# A minibinder against a cyanobacterial DUF2288 protein

The binder covered a surface of helices, strands and loops on a DUF2288 domain-containing protein from Cyanobacteriota. This site combined acidic and polar residues near the target's N-terminus with nonpolar side chains from its helices and a late strand.

Target sequence: MSDLRAELTQSVDEAEWEWLIPHVQRDAVILVTPGLSLVDVGEALASDNSQSVQQWIDEQLITKPSIDQVGKWNGDRQKRFHTLILQPFVLVQEIAA

Starting minibinder, 78 residues: MSSEERMEEFFERLFEVSSEDEMEDIIRSEDRKVLKLFLENYLELLKSGKMSEKTRRVYKRAMRILLRLGIFPDEEEQ

A model of the two together, with the target as the first chain:
């Protein structure tokens, strides 16, 4: 028996910052703090768990990339991120190492 | 042809090609409405837990290409 969490885990991919720029421009990128599971956020979004999502927003654990962050990463366009695509959003998280 | 049949035909074309270049060409040429249905169906499959290994592979490759190309259908909901 498969479940949503298992499917999301297998859907996690990697991308370069350069690939993410157009999606930042369309306000679709959700930046996930390193301390929070990308799959947990994806699961909450896919299952319409608005309470968890709102709490993470309030705690700034998920954010839109700031102007300063975008400027920094534009200088390192090959920086890699874990990604999880959930239309219309692209969830991204910095790869620690 | 119904919208579902058009999306299924699109999926089969993606499955039949062996290279990312060919897959990219198919994606670039496809109607944005069909691309939207393709991505909506992905979310439906995720929630159902019924995605075959073949289907998962096609979606992962196609979505990586869509991400890289900056082509995400931006359709309004009623």
């Amino acid at each position: 028996m498969s479940d949503l969490r298992a499917e999301l885990t297998q859907s996690v991919d990697e991308a370069e910052w350069e690939w993410l720029i157009p999606h930042v421009q369309r306000d679709a990128v959700i930046l996930v703090t390193p301390g929070l599971s990308l799959v947990d956020v994806g699961e909450a979004l896919a299952s319409d768990n608005s309470q968890s999502v709102q709490q993470w927003i309030d705690e700034q654990l998920i954010t839109k990339p700031s102007i300063d962050q975008v400027g920094k990463w534009n200088g390192d366009r090959q920086k890699r991120f874990h990604t999880l695509i959930l239309q219309p959003f692209v969830l991204v998280q910095e790869i620690a190492a | 042809m119904s919208s579902e049949e058009r999306m299924e035909e699109f999926f089969e074309r993606l499955f039949e090609v062996s290279s990312e270049d060919e897959m990219e060409d198919i994606i670039r040429s496809e109607d944005r409405k069909v691309l939207k249905l393709f991505l909506e169906n992905y979310l439906e499959l995720l929630k159902s837990g019924k995605m075959s290994e073949k289907t998962r592979r096609v979606y992962k490759r196609a979505m990586r290409i869509l991400l890289r190309l900056g082509i995400f259908p931006d359709e309004e909901e009623q």

The binder faced the target with helix 3, helix 4 and the loop that followed. All structures and binding effects described here, however plausible, were computed rather than measured. Each variant was built from and compared with the parent, meaning the best design up to that point. Residues belong to the binder unless identified as the target's.

## 1. R64K and E75Q

The binder bearing R64K and E75Q was predicted to engage the target about as tightly as the parent, which was retained. On helix 4, lysine preserved the salt bridge from position 64 to target D13, packed against target D13 and W19, and hydrogen-bonded to the backbone of target E14. Loop residue 75 went from no steady contact to grazing target R26. Keeping the positive charge may have been enough, since the added contacts brought no evident gain.

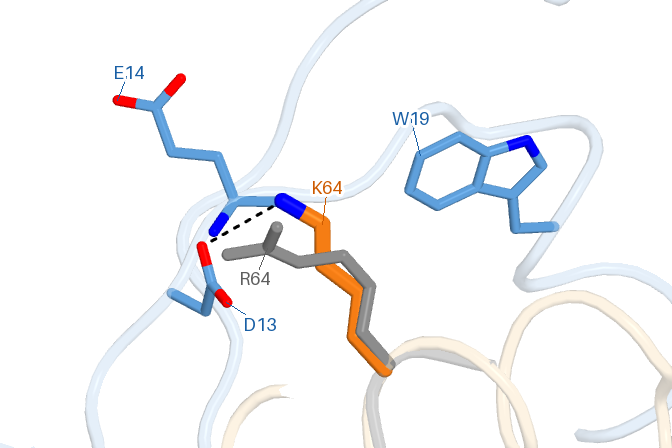
R64K beside target D13, E14 and W19, with the old side chain in gray, the new one in orange and target residues in blue. These views use one predicted model apiece and draw its polar contacts as dashes; the description keeps to bonds found in a majority of the models.

## 2. L46E and G70N

Our calculations indicated that L46E with G70N strongly disfavored complex formation. In the parent, L46 on helix 3 rested against target E7 and L8, while loop residue G70 only skimmed target P22 and H23. The variant could not be placed reliably, so its contacts were unknown. A carboxylate would plausibly suit neither the target's nonpolar L8 nor its acidic E7, although losing the flexible glycine may also have mattered.

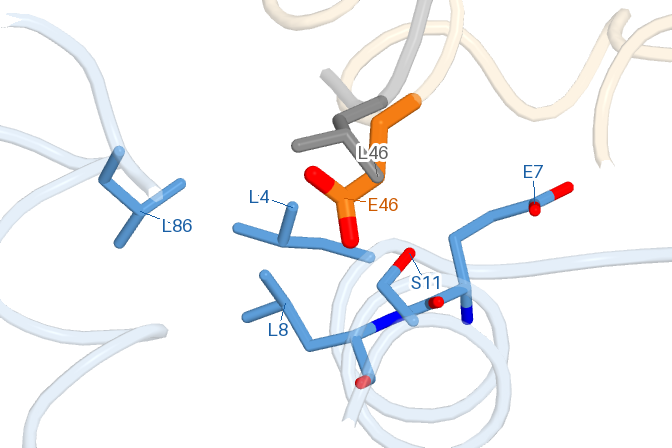
L46E overlaid on the parent's pose, near target L4, E7, L8, S11 and L86.

## 3. M51Y and K60E

M51Y with K60E was expected to weaken binding greatly. K60 on helix 4 had hydrogen-bonded to the backbone of target Q10 and V12 and lain against target D13, whereas loop residue M51 scarcely reached target E7. No dependable model of the complex emerged. Glutamate cannot donate those hydrogen bonds and would bring like charges together, a likely penalty that could not be separated from that of the bulky tyrosine.

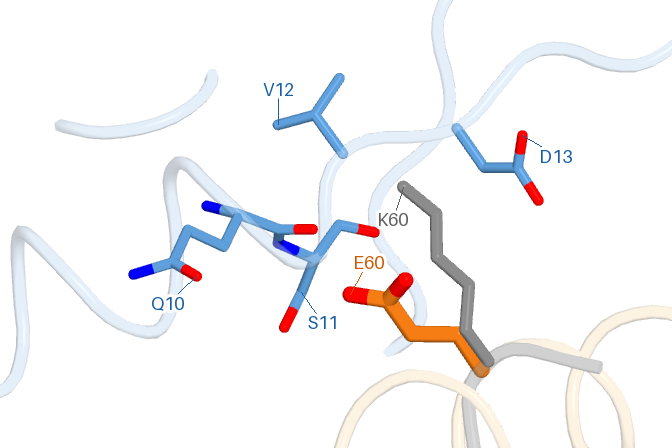
K60E overlaid on the parent's pose, near target Q10, S11, V12 and D13.

## 4. R56E and K60R

With R56E and K60R, the predicted interaction was severely undermined. R56 on helix 4 had formed a salt bridge with target E7 and a hydrogen bond to target Q10. The new binding geometry was uncertain, but reversing this charge probably turned attraction into repulsion. Arginine kept position 60 positive, though its broader tip may not have fitted the target backbone as lysine did.

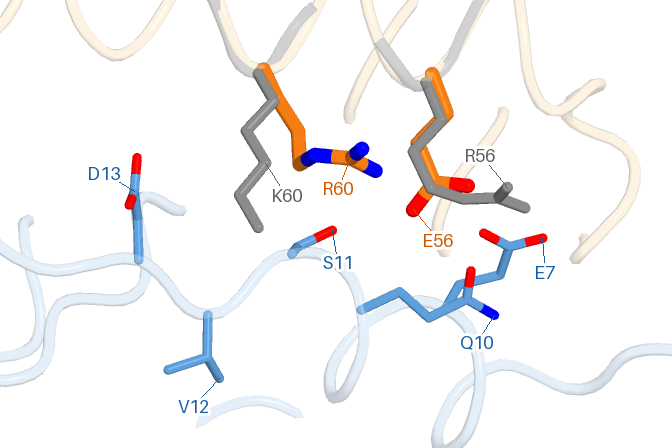
R56E and K60R overlaid on the parent's pose, near target E7, Q10, V12 and D13.

## 5. E40Q and Y42H

When E40Q and Y42H were made on helix 3, predicted binding went up, and this variant became the parent. Position 40, previously without a steady contact, gained a hydrogen bond from its backbone to target Q87. Y42 had hydrogen-bonded to target S11, whereas the smaller histidine only brushed target S11 and I85. L39 also lost its packing against target Q87. With contacts both gained and lost, the interface offered no clear explanation for the improvement.

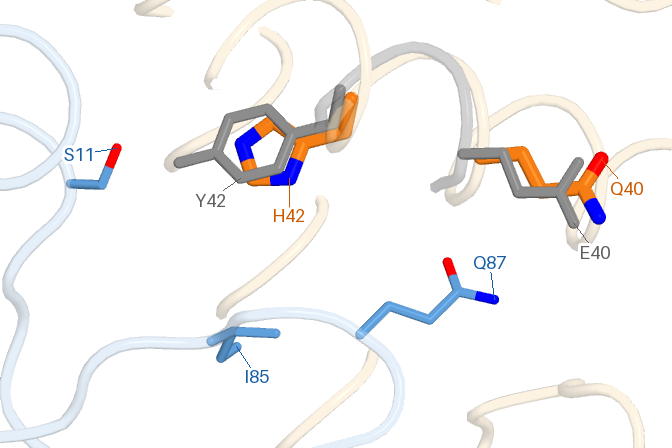
E40Q and Y42H with target S11, I85 and Q87.

## 6. L67M and F72P

For the variant with L67M and F72P, binding was expected to decrease sharply relative to the parent. L67 on helix 4 had nestled among target L20, H23, I85 and V90. Methionine kept its backbone hydrogen bond to target H23, but traded packing against target H23 and V90 for target T83. In the loop, F72 had covered target H23, R26 and I85, of which proline reached only R26. Both mutations thus thinned the packing around one patch, which probably explained the loss, even though L39 regained target Q87.

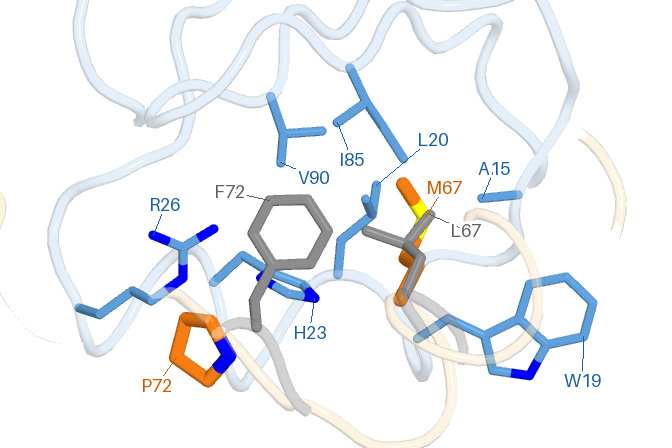
L67M and F72P with target L20, H23, R26, I85 and V90.

## 7. K60V and D74Y

The binder bearing K60V and D74Y was predicted to engage the target far less tightly than the parent. Its position on the target was unresolved. Valine has neither the reach nor the amino group that let K60 bond to the backbone of target Q10 and V12. Loop residue D74 had only grazed target Q87, so losing the lysine seemed the likelier cause, though this was not tested alone.

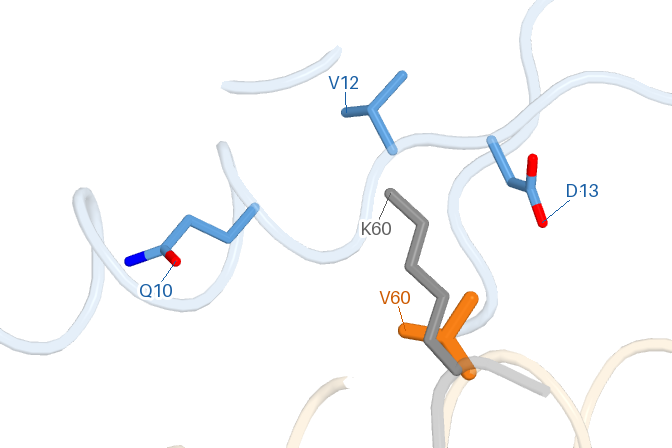
K60V overlaid on the parent's pose, near target Q10, V12 and D13.

## 8. L43E and L67V

Our calculations indicated that L43E with L67V heavily disfavored complex formation. L43 on helix 3 had lightly touched target L86 and Q87, while L67 had filled the patch around target L20 and I85. Without a trustworthy model of the variant, two explanations remained open: glutamate put a charge beside nonpolar surface, or valine was too short to replace leucine.

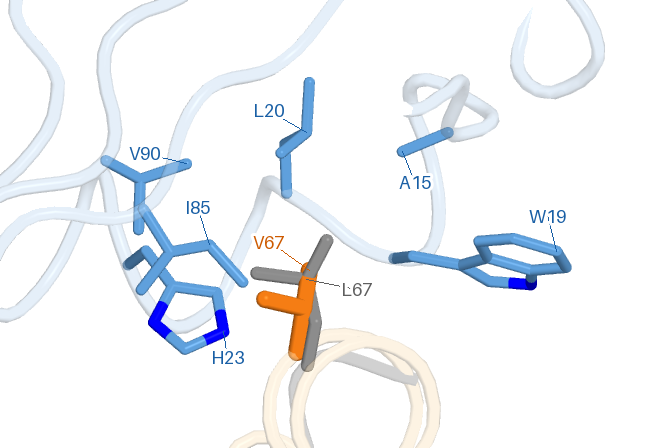
L67V with target L20, H23, I85 and V90.

## 9. Q40E and L46I

Q40E with L46I was expected to leave binding about as it was, and the parent was kept. Restoring glutamate at position 40 reduced the backbone hydrogen bond with target Q87 to a glancing contact. Isoleucine at position 46 still packed against target L8 and exchanged target E7 for L86, apparently serving as a similar nonpolar filler. The result hinted that Q40 was dispensable, unless L46I compensated for its loss.

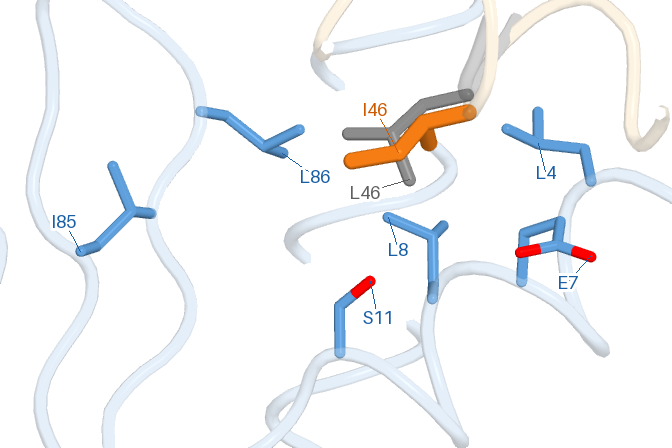
L46I with target E7, L8, I85 and L86.

## 10. G49R and L67V

Owing to G49R and L67V together, the modelled interaction was greatly undermined. Loop residue G49 had hardly met target D3 and E7, whereas arginine packed against target D3 and L4. L39 also regained target Q87. Valine at position 67 kept the backbone hydrogen bond to target H23, but packed only against target I85 and no longer against target L20, H23 or V90. New contacts at the rim apparently could not make up for an underfilled nonpolar patch.

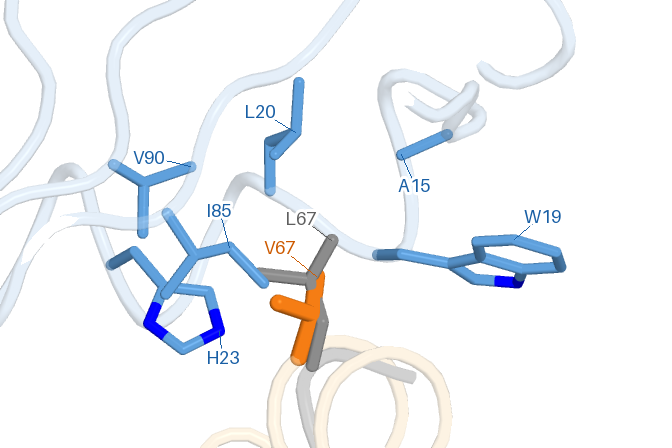
L67V beside target W19, L20, H23, I85 and V90.

## 11. L46N and L67R

When L46N and L67R were introduced, computed binding went down steeply. In the parent, these leucines had met nonpolar surface around target L8 and target I85, respectively. The variant had no reliable bound arrangement. Asparagine and arginine are both costly to remove from water without polar partners, so either could have been responsible.

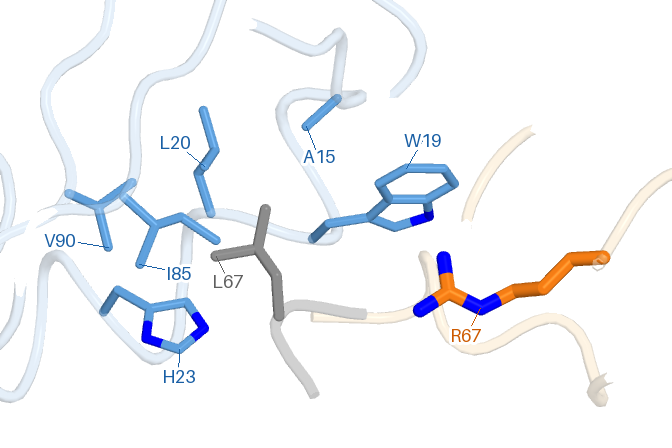
L67R overlaid on the parent's pose, near target L20, H23, I85 and V90.

## 12. L39A and F72L

With L39A and F72L in place, binding was expected to increase relative to the parent, and both mutations were carried forward. On helix 3, alanine packed against target Q87, which L39 had only skimmed. Leucine at position 72 retained target H23 and I85 and exchanged target R26 for Q87. Elsewhere, M51 settled against target E7, and P73 made a backbone hydrogen bond to target Q87, as it had in the starting design. The smaller nonpolar side chains may have allowed a closer fit, but neither could be credited alone.

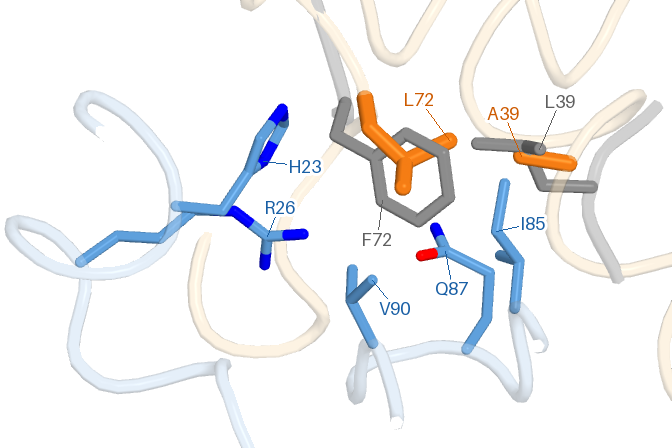
L39A and F72L with target H23, R26, I85, Q87 and V90.

## 13. A39Q and M63F

The binder bearing A39Q and M63F was predicted to hold the target much less tightly than the new parent. Glutamine still lay against target Q87, and phenylalanine on helix 4 met target I85 as M63 had. L67 gained contact with target W19, but M51 lost target E7 and P73 lost its hydrogen bond to target Q87. One or both of the larger side chains may have nudged the binder out of its close fit.

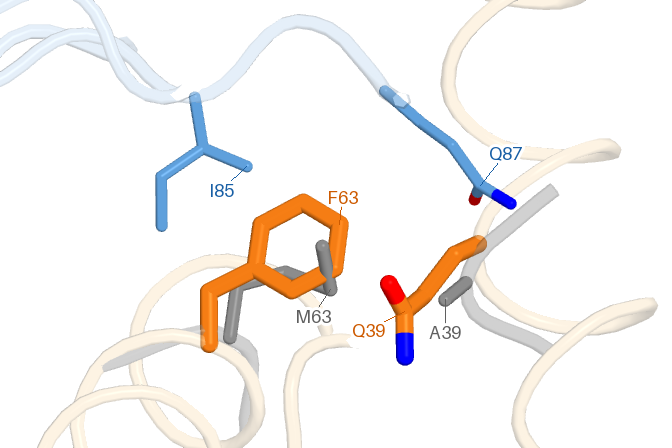
A39Q and M63F with target I85 and Q87.

## 14. L46I and M63L

Our calculations indicated that L46I with M63L was roughly neutral toward complex formation, so neither was adopted. Position 46 remained against target E7 and L8, and position 63 against target I85. Both sites appeared to accept another aliphatic side chain of similar size.

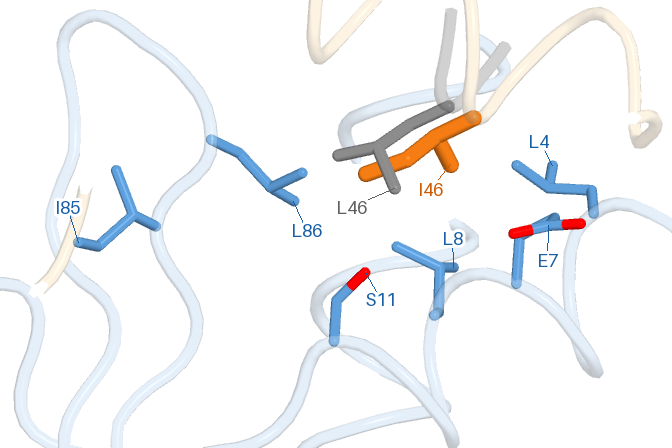
L46I beside target L4, E7, L8 and L86.

## 15. L46I and E75Q

L46I with E75Q was expected to leave binding essentially unchanged, and the parent stayed. Isoleucine kept target L8 but lost target E7, while nearby L43 gained packing against target L86. Position 75 gave up a faint contact with target P88. As in variant 1, its negative charge seemed to matter little.

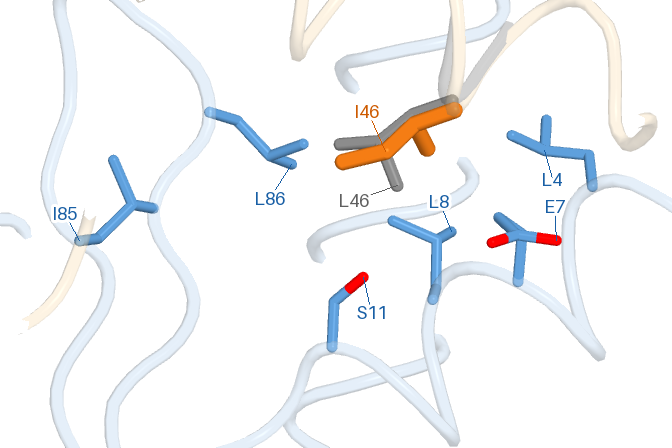
L46I among target E7, L8, S11 and L86.

## 16. L46Y and R56Q

With L46Y and R56Q, the computed interaction was badly undermined. Tyrosine extended the contacts of position 46 beyond target E7 and L8 to target L4, S11 and L86, and hydrogen-bonded to that serine. Glutamine at position 56 stayed against target Q10 but lost the salt bridge to target E7. The missing charge pair may have outweighed the added packing, consistent with variant 4, or the ring may have crowded its site.

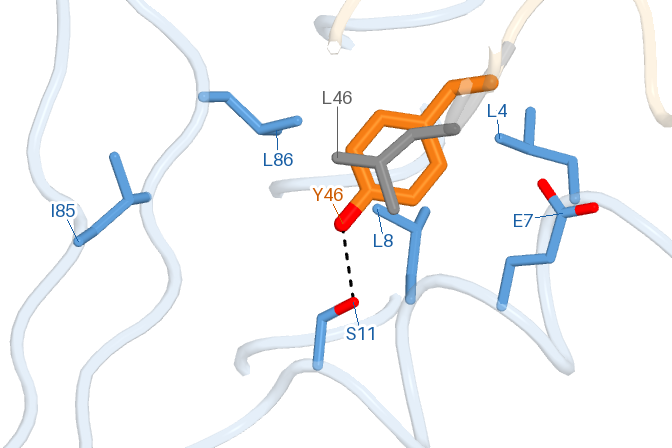
L46Y with target L4, E7, L8, S11 and L86.

## 17. K60H and L67S

When K60H and L67S were made, predicted binding fell far below the parent's. The variant's contacts could not be established. Histidine, shorter than lysine and mostly uncharged, was unlikely to reproduce the bonds to the backbone of target Q10 and V12. The small, polar serine would probably have left the patch around target L20, I85 and V90 largely empty.

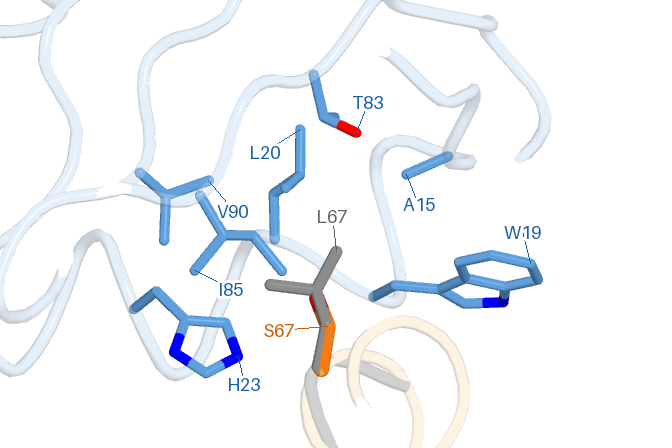
L67S overlaid on the parent's pose, near target L20, H23, T83, I85 and V90.

## 18. R64Y and L67V

For the variant with R64Y and L67V, binding was expected to decrease greatly relative to the parent. R64 had formed a salt bridge with target D13 and leaned on target W19. Tyrosine instead hydrogen-bonded to the backbone of target S11, D13 and T83 and packed against target D13, T83 and I85, while L43 gained target L86. Valine again kept its backbone bond to target H23 but packed only against target I85. The lost charge may have contributed, although L67V had now accompanied a large predicted loss with three different partners.

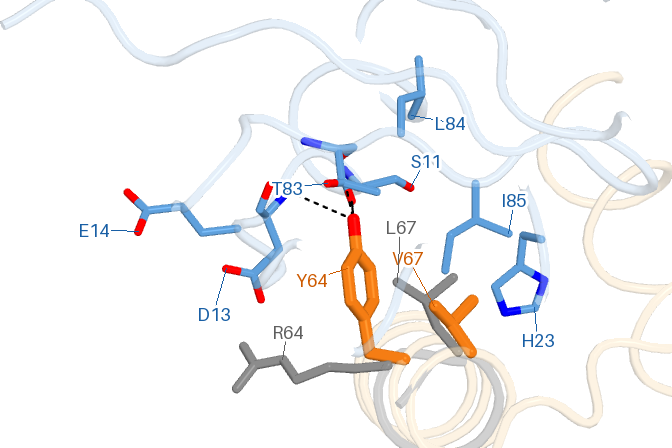
R64Y and L67V with target S11, D13, H23, T83 and I85.

## The resulting design

The best design was variant 12, which carried L39A, E40Q, Y42H and F72L and was predicted to bind far better than the starting design.

Final sequence: MSSEERMEEFFERLFEVSSEDEMEDIIRSEDRKVLKLFAQNHLELLKSGKMSEKTRRVYKRAMRILLRLGILPDEEEQ

Its interface was modelled with confidence. Alongside the contacts described above, K47 rested on target A46, R68 lay against target W19, and D74 formed a salt bridge with target R26.

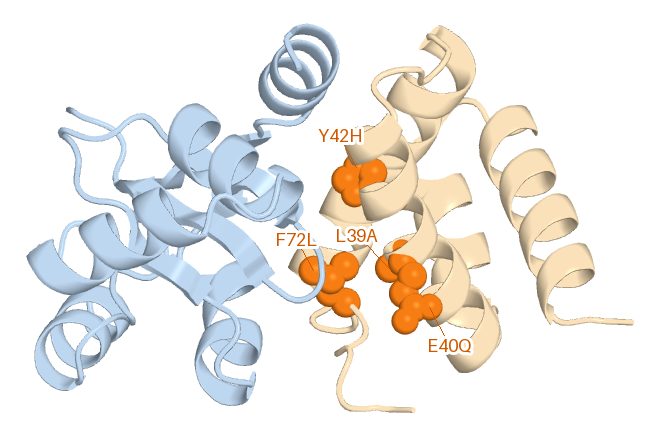
The final complex, with the target in pale blue, the binder in pale orange and side chains that differ from the start as orange spheres.

## What this target wants from a binder

The predictions favored medium-sized aliphatic side chains over the target's nonpolar surface. Leucine suited position 67, against target L20, H23, I85 and V90. Leucine or isoleucine served at position 46, beside target L8, and methionine or leucine at position 63, on target I85.

Along the target's acidic stretch, they favored positive side chains on helix 4: arginine at position 56 for target E7, lysine at 60 for the backbone of target Q10 and V12, and arginine or lysine at 64 for target D13. The predicted gains came near target I85 and Q87, from Q40 paired with H42 and from the smaller nonpolar pair A39 and L72.

The predictions argued against replacing L67 or K60, removing the positive charge at position 56, putting polar or aromatic residues at 46, enlarging 39 and 63 together, or placing proline at 72. Because mutations came in pairs, each single-position preference remained an inference. Across the variants, extra contacts elsewhere never rescued predicted binding once the packing of L67 or the salt bridge of R56 was lost.